User: Here is the target, a DUF2007 domain-containing protein from Clostridia: MEWVKLASVRNDLEADLLGGLLDGEGIPVQKKYPRAGQYLKVFLGPVVEVEVWVPVARKEEARRVLEVFLDANPS

And here is the starting design, an 83-residue minibinder: MSARELLKELVRLFFRFIDERIREFLFSEEPFSERRYKRRARRFVRRLRRLARRNGSKRGLRFVKFLERVARKLLRYLKEASQ

Predicted structure:
Amino acid sequence: MEWVKLASVRNDLEADLLGGLLDGEGIPVQKKYPRAGQYLKVFLGPVVEVEVWVPVARKEEARRVLEVFLDANPS
Amino acid sequence: MSARELLKELVRLFFRFIDERIREFLFSEEPFSERRYKRRARRFVRRLRRLARRNGSKRGLRFVKFLERVARKLLRYLKEASQ
């Protein structure tokens, strides 16, 4: 199964929200923490970048879910 | 309301909940209270559950159960930060 990065989000809670929406569509999800080795205090991880990855075969479907997520959290 | 619109609204409401709890933690003169957080979280989840039920959405109800777990994760983060 080949994976592609769908999005990067600001913290673990946002990653969980996006992941939950994807899981609700039956889309497999992986989280990756590309900067975890640079931070000794990750327990409050509100400023730890989190990458959300999905199978390549589900990328376009996942992109539509991402649009819903982004629309719900306008800056 | 469509299923897409419902899920978007649930996420929007949850982002507001998160923001309110973090702002309270950082800027409130009162110390963090696990009991107060749990009371607010229960009330908030009940509101989300009612919204999903009014829309007849099993998918929405499953998502609310997931959001309840995320609210418990946020509780853990705030407890650790308060110590």

Where do they meet?

Expert: The binder's first and third helices cover a mostly helical site. The target offers hydrophobic Leu13, Leu17, Leu21, Val68, Phe69 and Ala72, bordered by acidic residues including Asp12, Asp16, Glu25 and Asp71, with Phe43 and Leu44 in a nearby loop. All structures, and all gains, losses and ties discussed here, are computed rather than measured.

User: What does I18M do to the binder?

Expert: It is expected to enhance affinity, and this design becomes the parent. In helix 1, methionine keeps isoleucine's contact with target Leu13. Binder Ile22 now reaches target Phe43, while binder Phe66 and Val70 reach target Leu17. The flexible, unbranched side chain may let the helices settle closer.

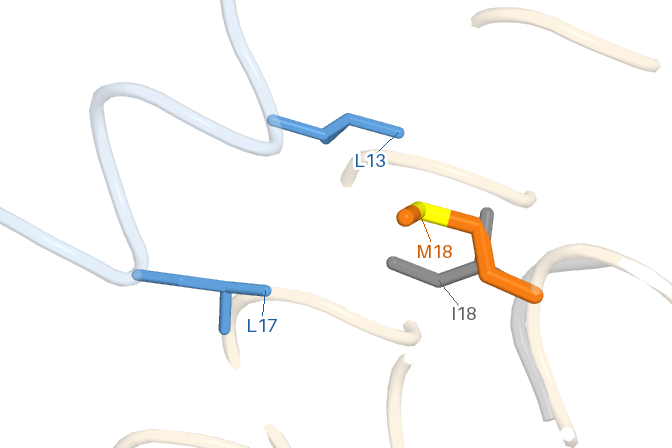
I18M near target Leu13 and Leu17, with the old side chain gray, the new one orange and target residues blue. Each close-up shows one of several predicted models, with close polar atoms joined by dashes; some don't hold up in repeat predictions, and the text doesn't count them.

User: What about I22L+L74M+L78I?

Expert: The predicted effect is neutral, so the parent stays. Binder residue 22 keeps target Phe43 but loses Leu44, while residues 74 and 78 still touch target Leu13 and Phe43, respectively. These hydrophobic exchanges seem tolerated together, although binder Phe66 and Val70 slip off target Leu17.

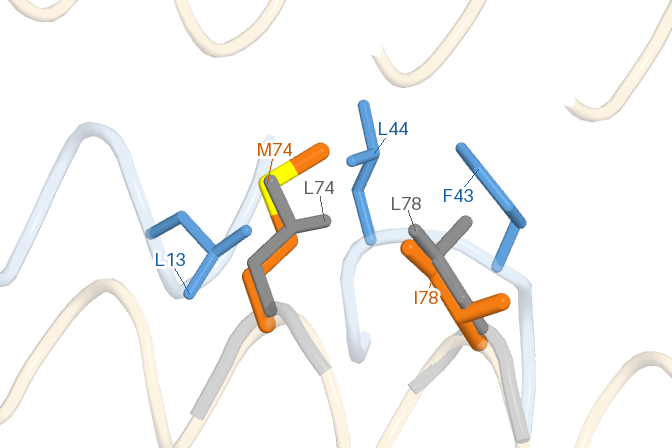
L74M and L78I with target Leu13, Phe43 and Leu44.

User: And R4A+F63M+F66L?

Expert: The calculation disfavors it. Binder Ala4 loses arginine's contact with target Val68. In helix 3, Met63 still covers target Gly20 and Leu21, but Leu66 keeps only Gly20, giving up Asp16 and Leu17. Reduced coverage may matter, though no substitution can be singled out.

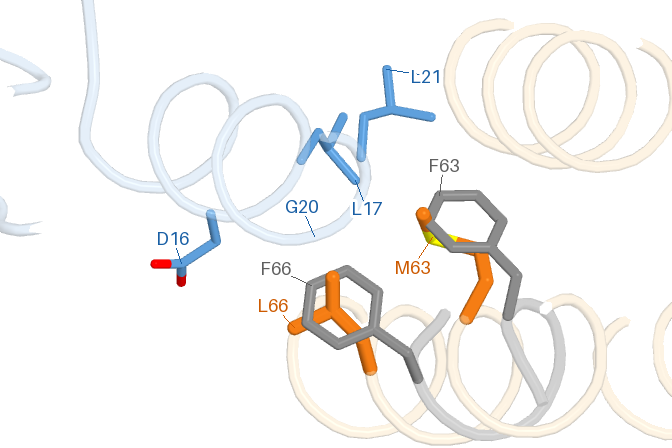
F66L and F63M with target Asp16, Leu17, Gly20 and Leu21.

User: How does V70L+K73F+L74I fare?

Expert: It is expected to reduce affinity sharply, and no reliable complex emerges. In the parent, binder Val70 touches target Leu17, Leu74 touches target Leu13, and Lys73 forms salt bridges with target Asp12 and Asp16. Phenylalanine cannot pair with those acids, which is one plausible cause.

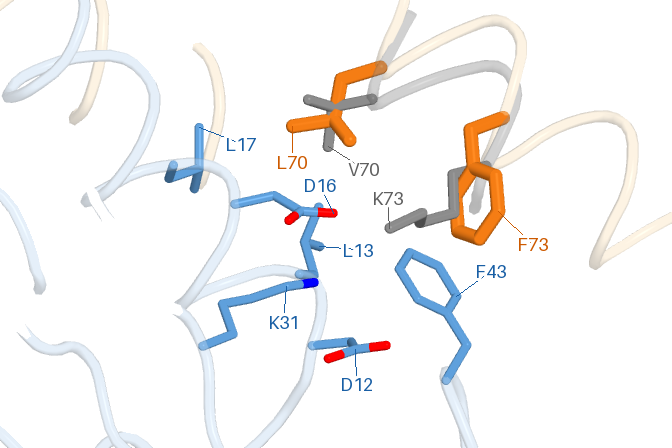
K73F and V70L with target Asp12, Leu13, Asp16 and Leu17.

User: What happens with I22T+F63I+L74M?

Expert: The predicted effect is strongly negative, leaving the binder's placement uncertain. L74M also appears in the neutral design, so suspicion falls on the others. Threonine puts a polar group where binder Ile22 meets target Phe43 and Leu44, and isoleucine removes the flat ring over target Gly20 and Leu21.

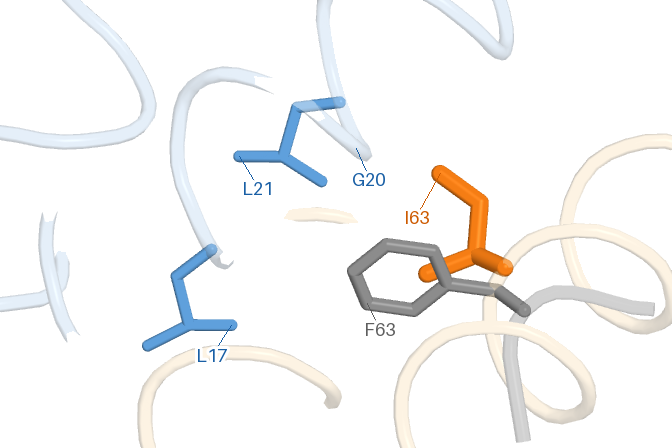
F63I with target Leu17, Gly20 and Leu21.

User: What about F15Y alone?

Expert: It is strongly disfavored by the calculation. Binder Tyr15 retains phenylalanine's contacts with target Glu14, Leu17, Phe69 and Asn73, and adds a hydrogen bond to Asn73. However, binder Ile22 and Ala81 lose target Phe43, and binder Phe66 loses target Leu17. Accommodating the hydroxyl may shift the binder, costing more than the bond returns.

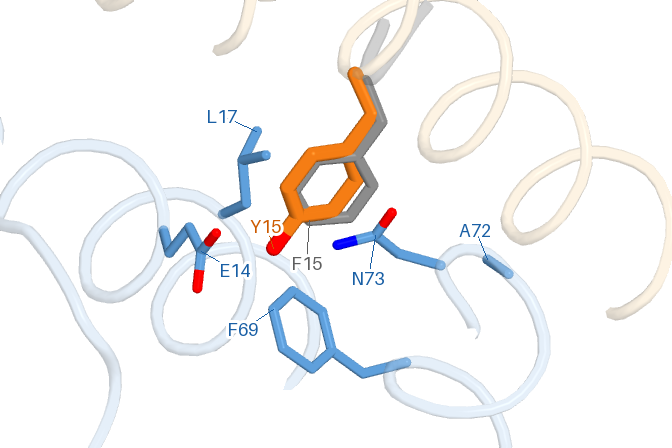
F15Y with target Glu14, Leu17, Phe69 and Asn73.

User: And V70Y?

Expert: The predicted effect is large and negative, with no dependable binding arrangement. Binder Val70 sits against target Leu17, probably with too little room for a ring. Crowding could also contribute in the earlier design containing V70L.

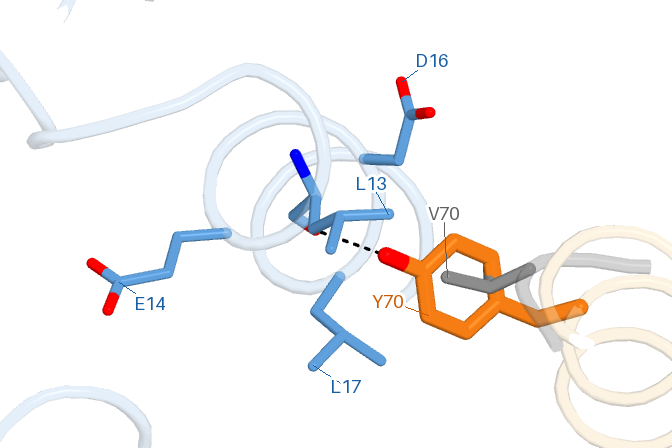
V70Y with target Leu13, Glu14, Asp16 and Leu17.

User: What does K8I+K73F+L78F do?

Expert: It is expected to reduce affinity greatly, and the complex is unresolved. It removes binder Lys8's salt bridge to target Asp71 and Lys73's to target Asp12 and Asp16, while enlarging the side chain beside target Phe43. Hydrophobic groups probably suit those acidic edges poorly.

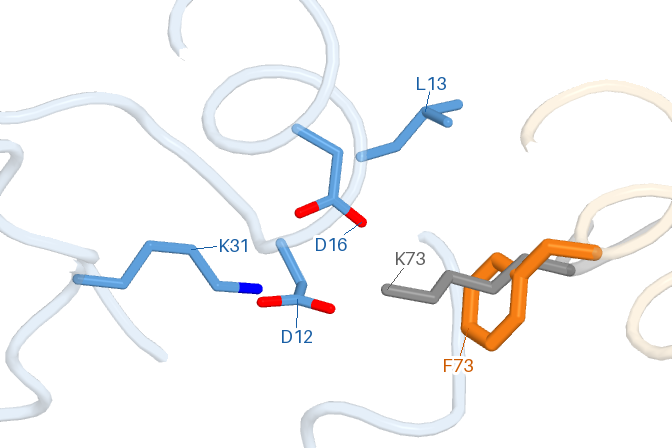
K73F with target Asp12, Leu13, Asp16 and Lys31.

User: How about K8L+F14Y+L78M?

Expert: The calculation strongly disfavors it and cannot place the binder reliably. Leucine might mimic binder Lys8's contacts with target Val68 and Ala72, but cannot pair with Asp71. Binder residue 14 also gains a hydroxyl near target Leu17, and residue 78 changes shape beside target Phe43, so the cause is ambiguous.

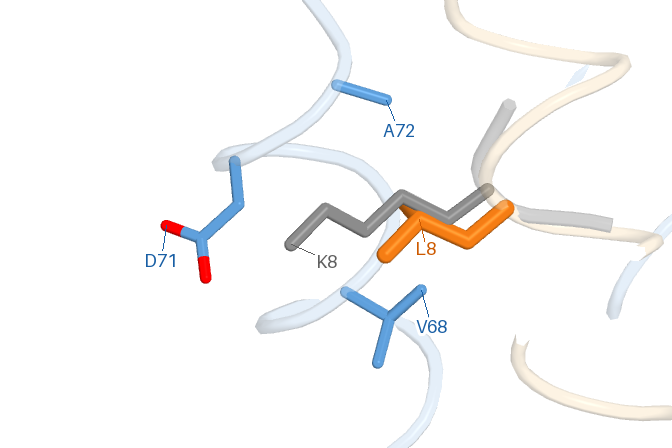
K8L with target Val68, Asp71 and Ala72.

User: And K8E+K73H+Y77N?

Expert: A large negative effect is predicted, without a trustworthy complex. Binder Glu8 would likely repel target Asp71, and mostly neutral His73 is a poor partner for target Asp12 and Asp16. Asparagine also removes binder Tyr77's ring, which touches target Leu13, Phe43 and Leu44 and presents a hydroxyl to Asp12.

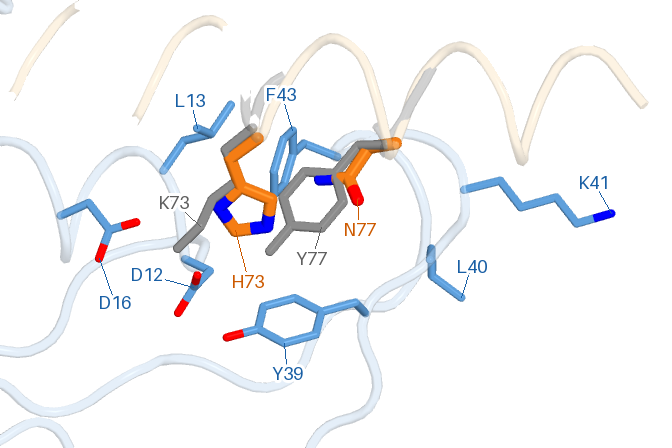
K73H and Y77N with target Asp12, Leu13, Asp16 and Phe43.

User: What comes of V11Y+F15L+Y77F?

Expert: It is expected to reduce affinity severely, and no convincing arrangement is found. Tyrosine may overfill binder Val11's space against target Leu21 and Ala72, while leucine may underfill Phe15's beside target Leu17 and Phe69. Binder Phe77 cannot hydrogen-bond to target Asp12.

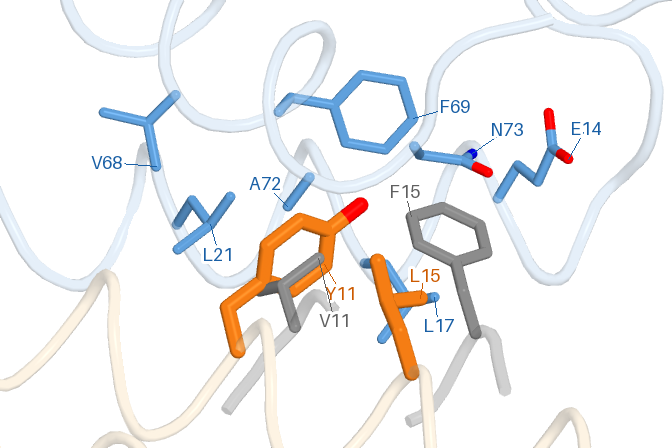
V11Y and F15L with target Leu17, Leu21, Phe69 and Ala72.

User: What about K8R+R12V+F15H?

Expert: This is heavily disfavored by the calculation. Binder Arg8 keeps target Val68 but loses Ala72 and the Asp71 salt bridge. Binder Val12 meets target Ala72 more fully than arginine does. His15 hydrogen-bonds to target Glu14 and the Ala72 backbone, yet loses Phe69. As with F15Y, polar bonds may not make up for disturbed hydrophobic contacts.

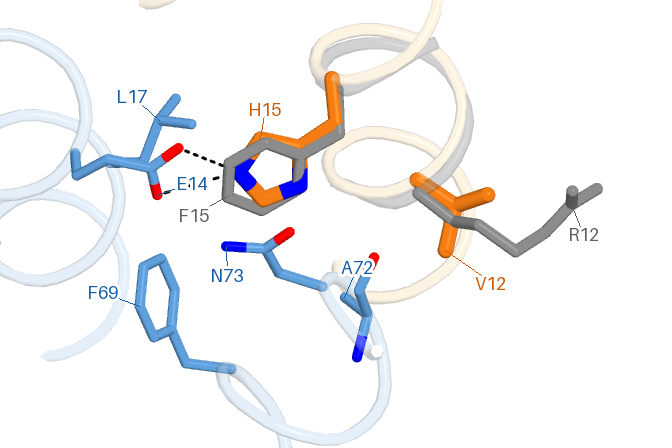
F15H and R12V with target Glu14, Leu17, Phe69 and Ala72.

User: And R12Y+I22F+L67Y?

Expert: The predicted effect is sharply negative, with the binder's position in doubt. In the parent, binder Arg12 grazes target Ala72, Leu67 grazes target Leu17, and Ile22 rests against target Phe43 and Leu44. Rings at these positions may simply be too bulky.

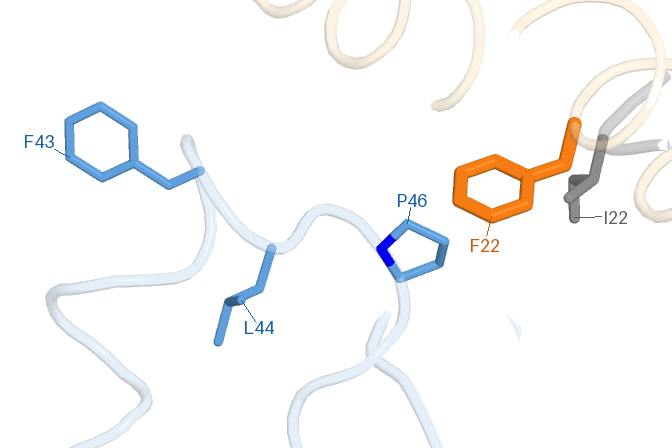
I22F with target Phe43, Leu44 and Pro46.

User: What does F63Y+F66T+L67V do?

Expert: It is favored by the calculation and becomes the parent. Binder Tyr63 still covers target Gly20 and Leu21, and now touches Leu17 and hydrogen-bonds to its backbone. The smaller Thr66 and Val67 make little contact, while binder Val11 gains target Phe69 and Val70 gains target Leu13. Trimming may allow a closer fit, but the substitutions share the credit. Phe66 is evidently dispensable here.

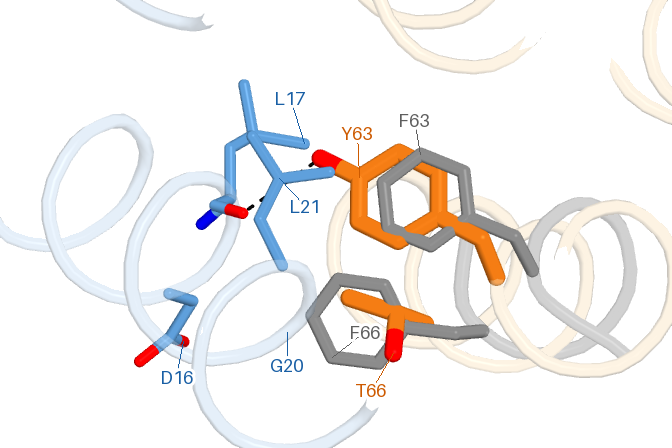
F63Y and F66T with target Asp16, Leu17, Gly20 and Leu21.

User: How does V11T+F14A+R16E compare?

Expert: It is expected to enhance affinity and is carried forward as the parent. Binder Thr11 keeps target Ala72 but loses Leu21 and Phe69, Ala14 still touches target Leu17, and binder residue 16 has no persistent contact before or after. Binder Arg62 gains a salt bridge to target Asp23, while Tyr63 loses its hydrogen bond. These contacts do not clearly explain the gain.

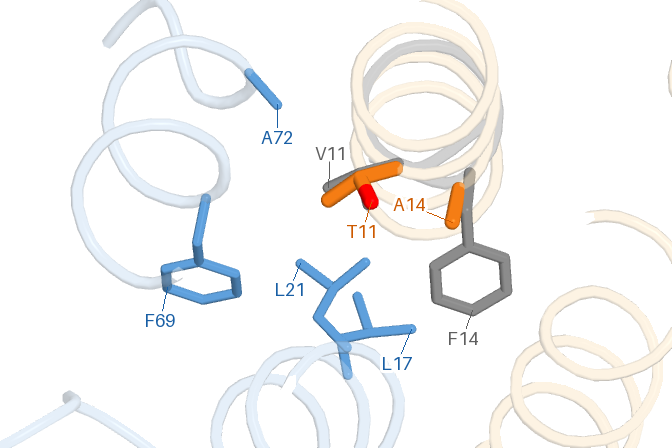
V11T and F14A with target Leu17, Leu21, Phe69 and Ala72.

User: What about F25M+Y63D+V67R?

Expert: The predicted effect is negative. Binder residue 25 loses target Leu44, and Asp63 only skims the surface tyrosine covered. Arg67 reaches target Leu17, but the salt bridge from binder Arg62 to target Asp23 disappears. Placing charges against hydrophobic surface is plausibly costly.

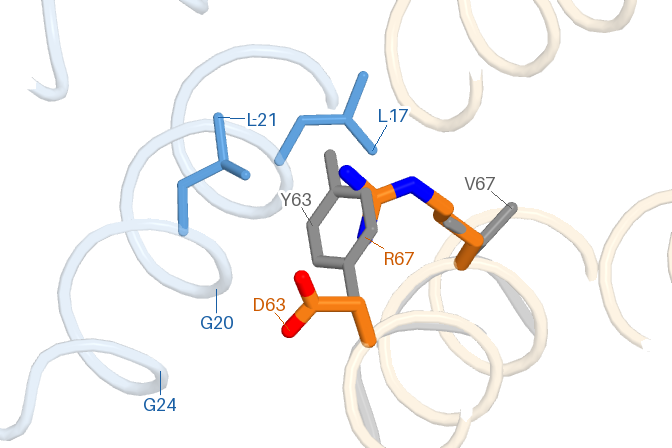
Y63D and V67R with target Leu17, Gly20, Leu21 and Gly24.

User: And V67Y?

Expert: The calculation strongly disfavors it. Valine only brushes target Leu17, whereas tyrosine presses against Leu17 and Leu21. Binder Ala14 and Tyr63 lose Leu17, and Arg62 loses target Asp23. The ring seems to displace its neighbors, consistent with the earlier design containing L67Y.

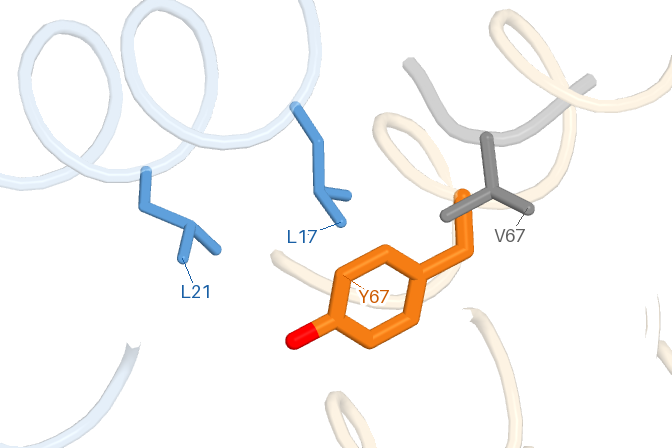
V67Y with target Leu17 and Leu21.

User: What does L7M do?

Expert: Predicted affinity is essentially unchanged, so the parent stays. Methionine keeps leucine's contact with target Leu21, suggesting either serves. Binder Arg59 gains a hydrogen bond to the backbone of target Gly24, while binder Ala81 loses target Phe43.

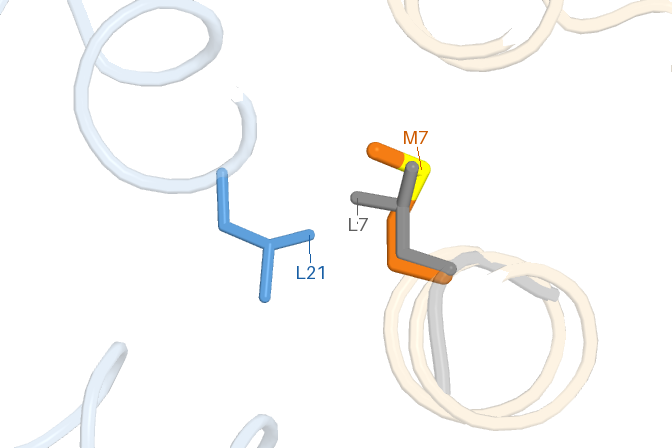
L7M with target Leu21.

User: Which design is best overall?

Expert: The one carrying V11T+F14A+R16E+I18M+F63Y+F66T+L67V, which is expected to enhance affinity greatly over the start and has a confidently modelled interface.

Its sequence is: MSARELLKELTRLAFEFMDERIREFLFSEEPFSERRYKRRARRFVRRLRRLARRNGSKRGLRYVKTVERVARKLLRYLKEASQ

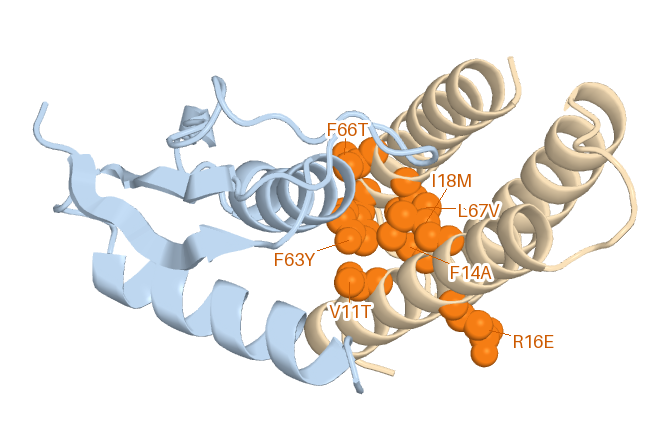
The final complex, with the target pale blue, the binder pale orange and side chains that differ from the start as orange spheres.

User: So what does this target want from a binder?

Expert: The predictions favor a close hydrophobic fit over target Leu13, Leu17 and Leu21. On the binder, that means phenylalanine at 15 against target Leu17 and Phe69, methionine at 18 against target Leu13, and compact side chains at 67 and 70. These preferences have support from single substitutions.

Combined substitutions suggest an aromatic ring at binder position 63 over target Gly20 and Leu21, an aliphatic residue at 22 by the target's loop, and Tyr77 against target Leu13, with small residues accepted at 11, 14 and 66. The predictions also favor retaining binder Lys8 near target Asp71, and Lys73 paired with target Asp12 and Asp16. Binder Arg59 and Arg62 add salt bridges to target Glu25 and Asp23.

They disfavor bulky rings at binder positions 67 and 70, polar groups at 15, and designs that replace those lysines. An added hydrogen bond or contact appears worthwhile only when the surrounding fit survives.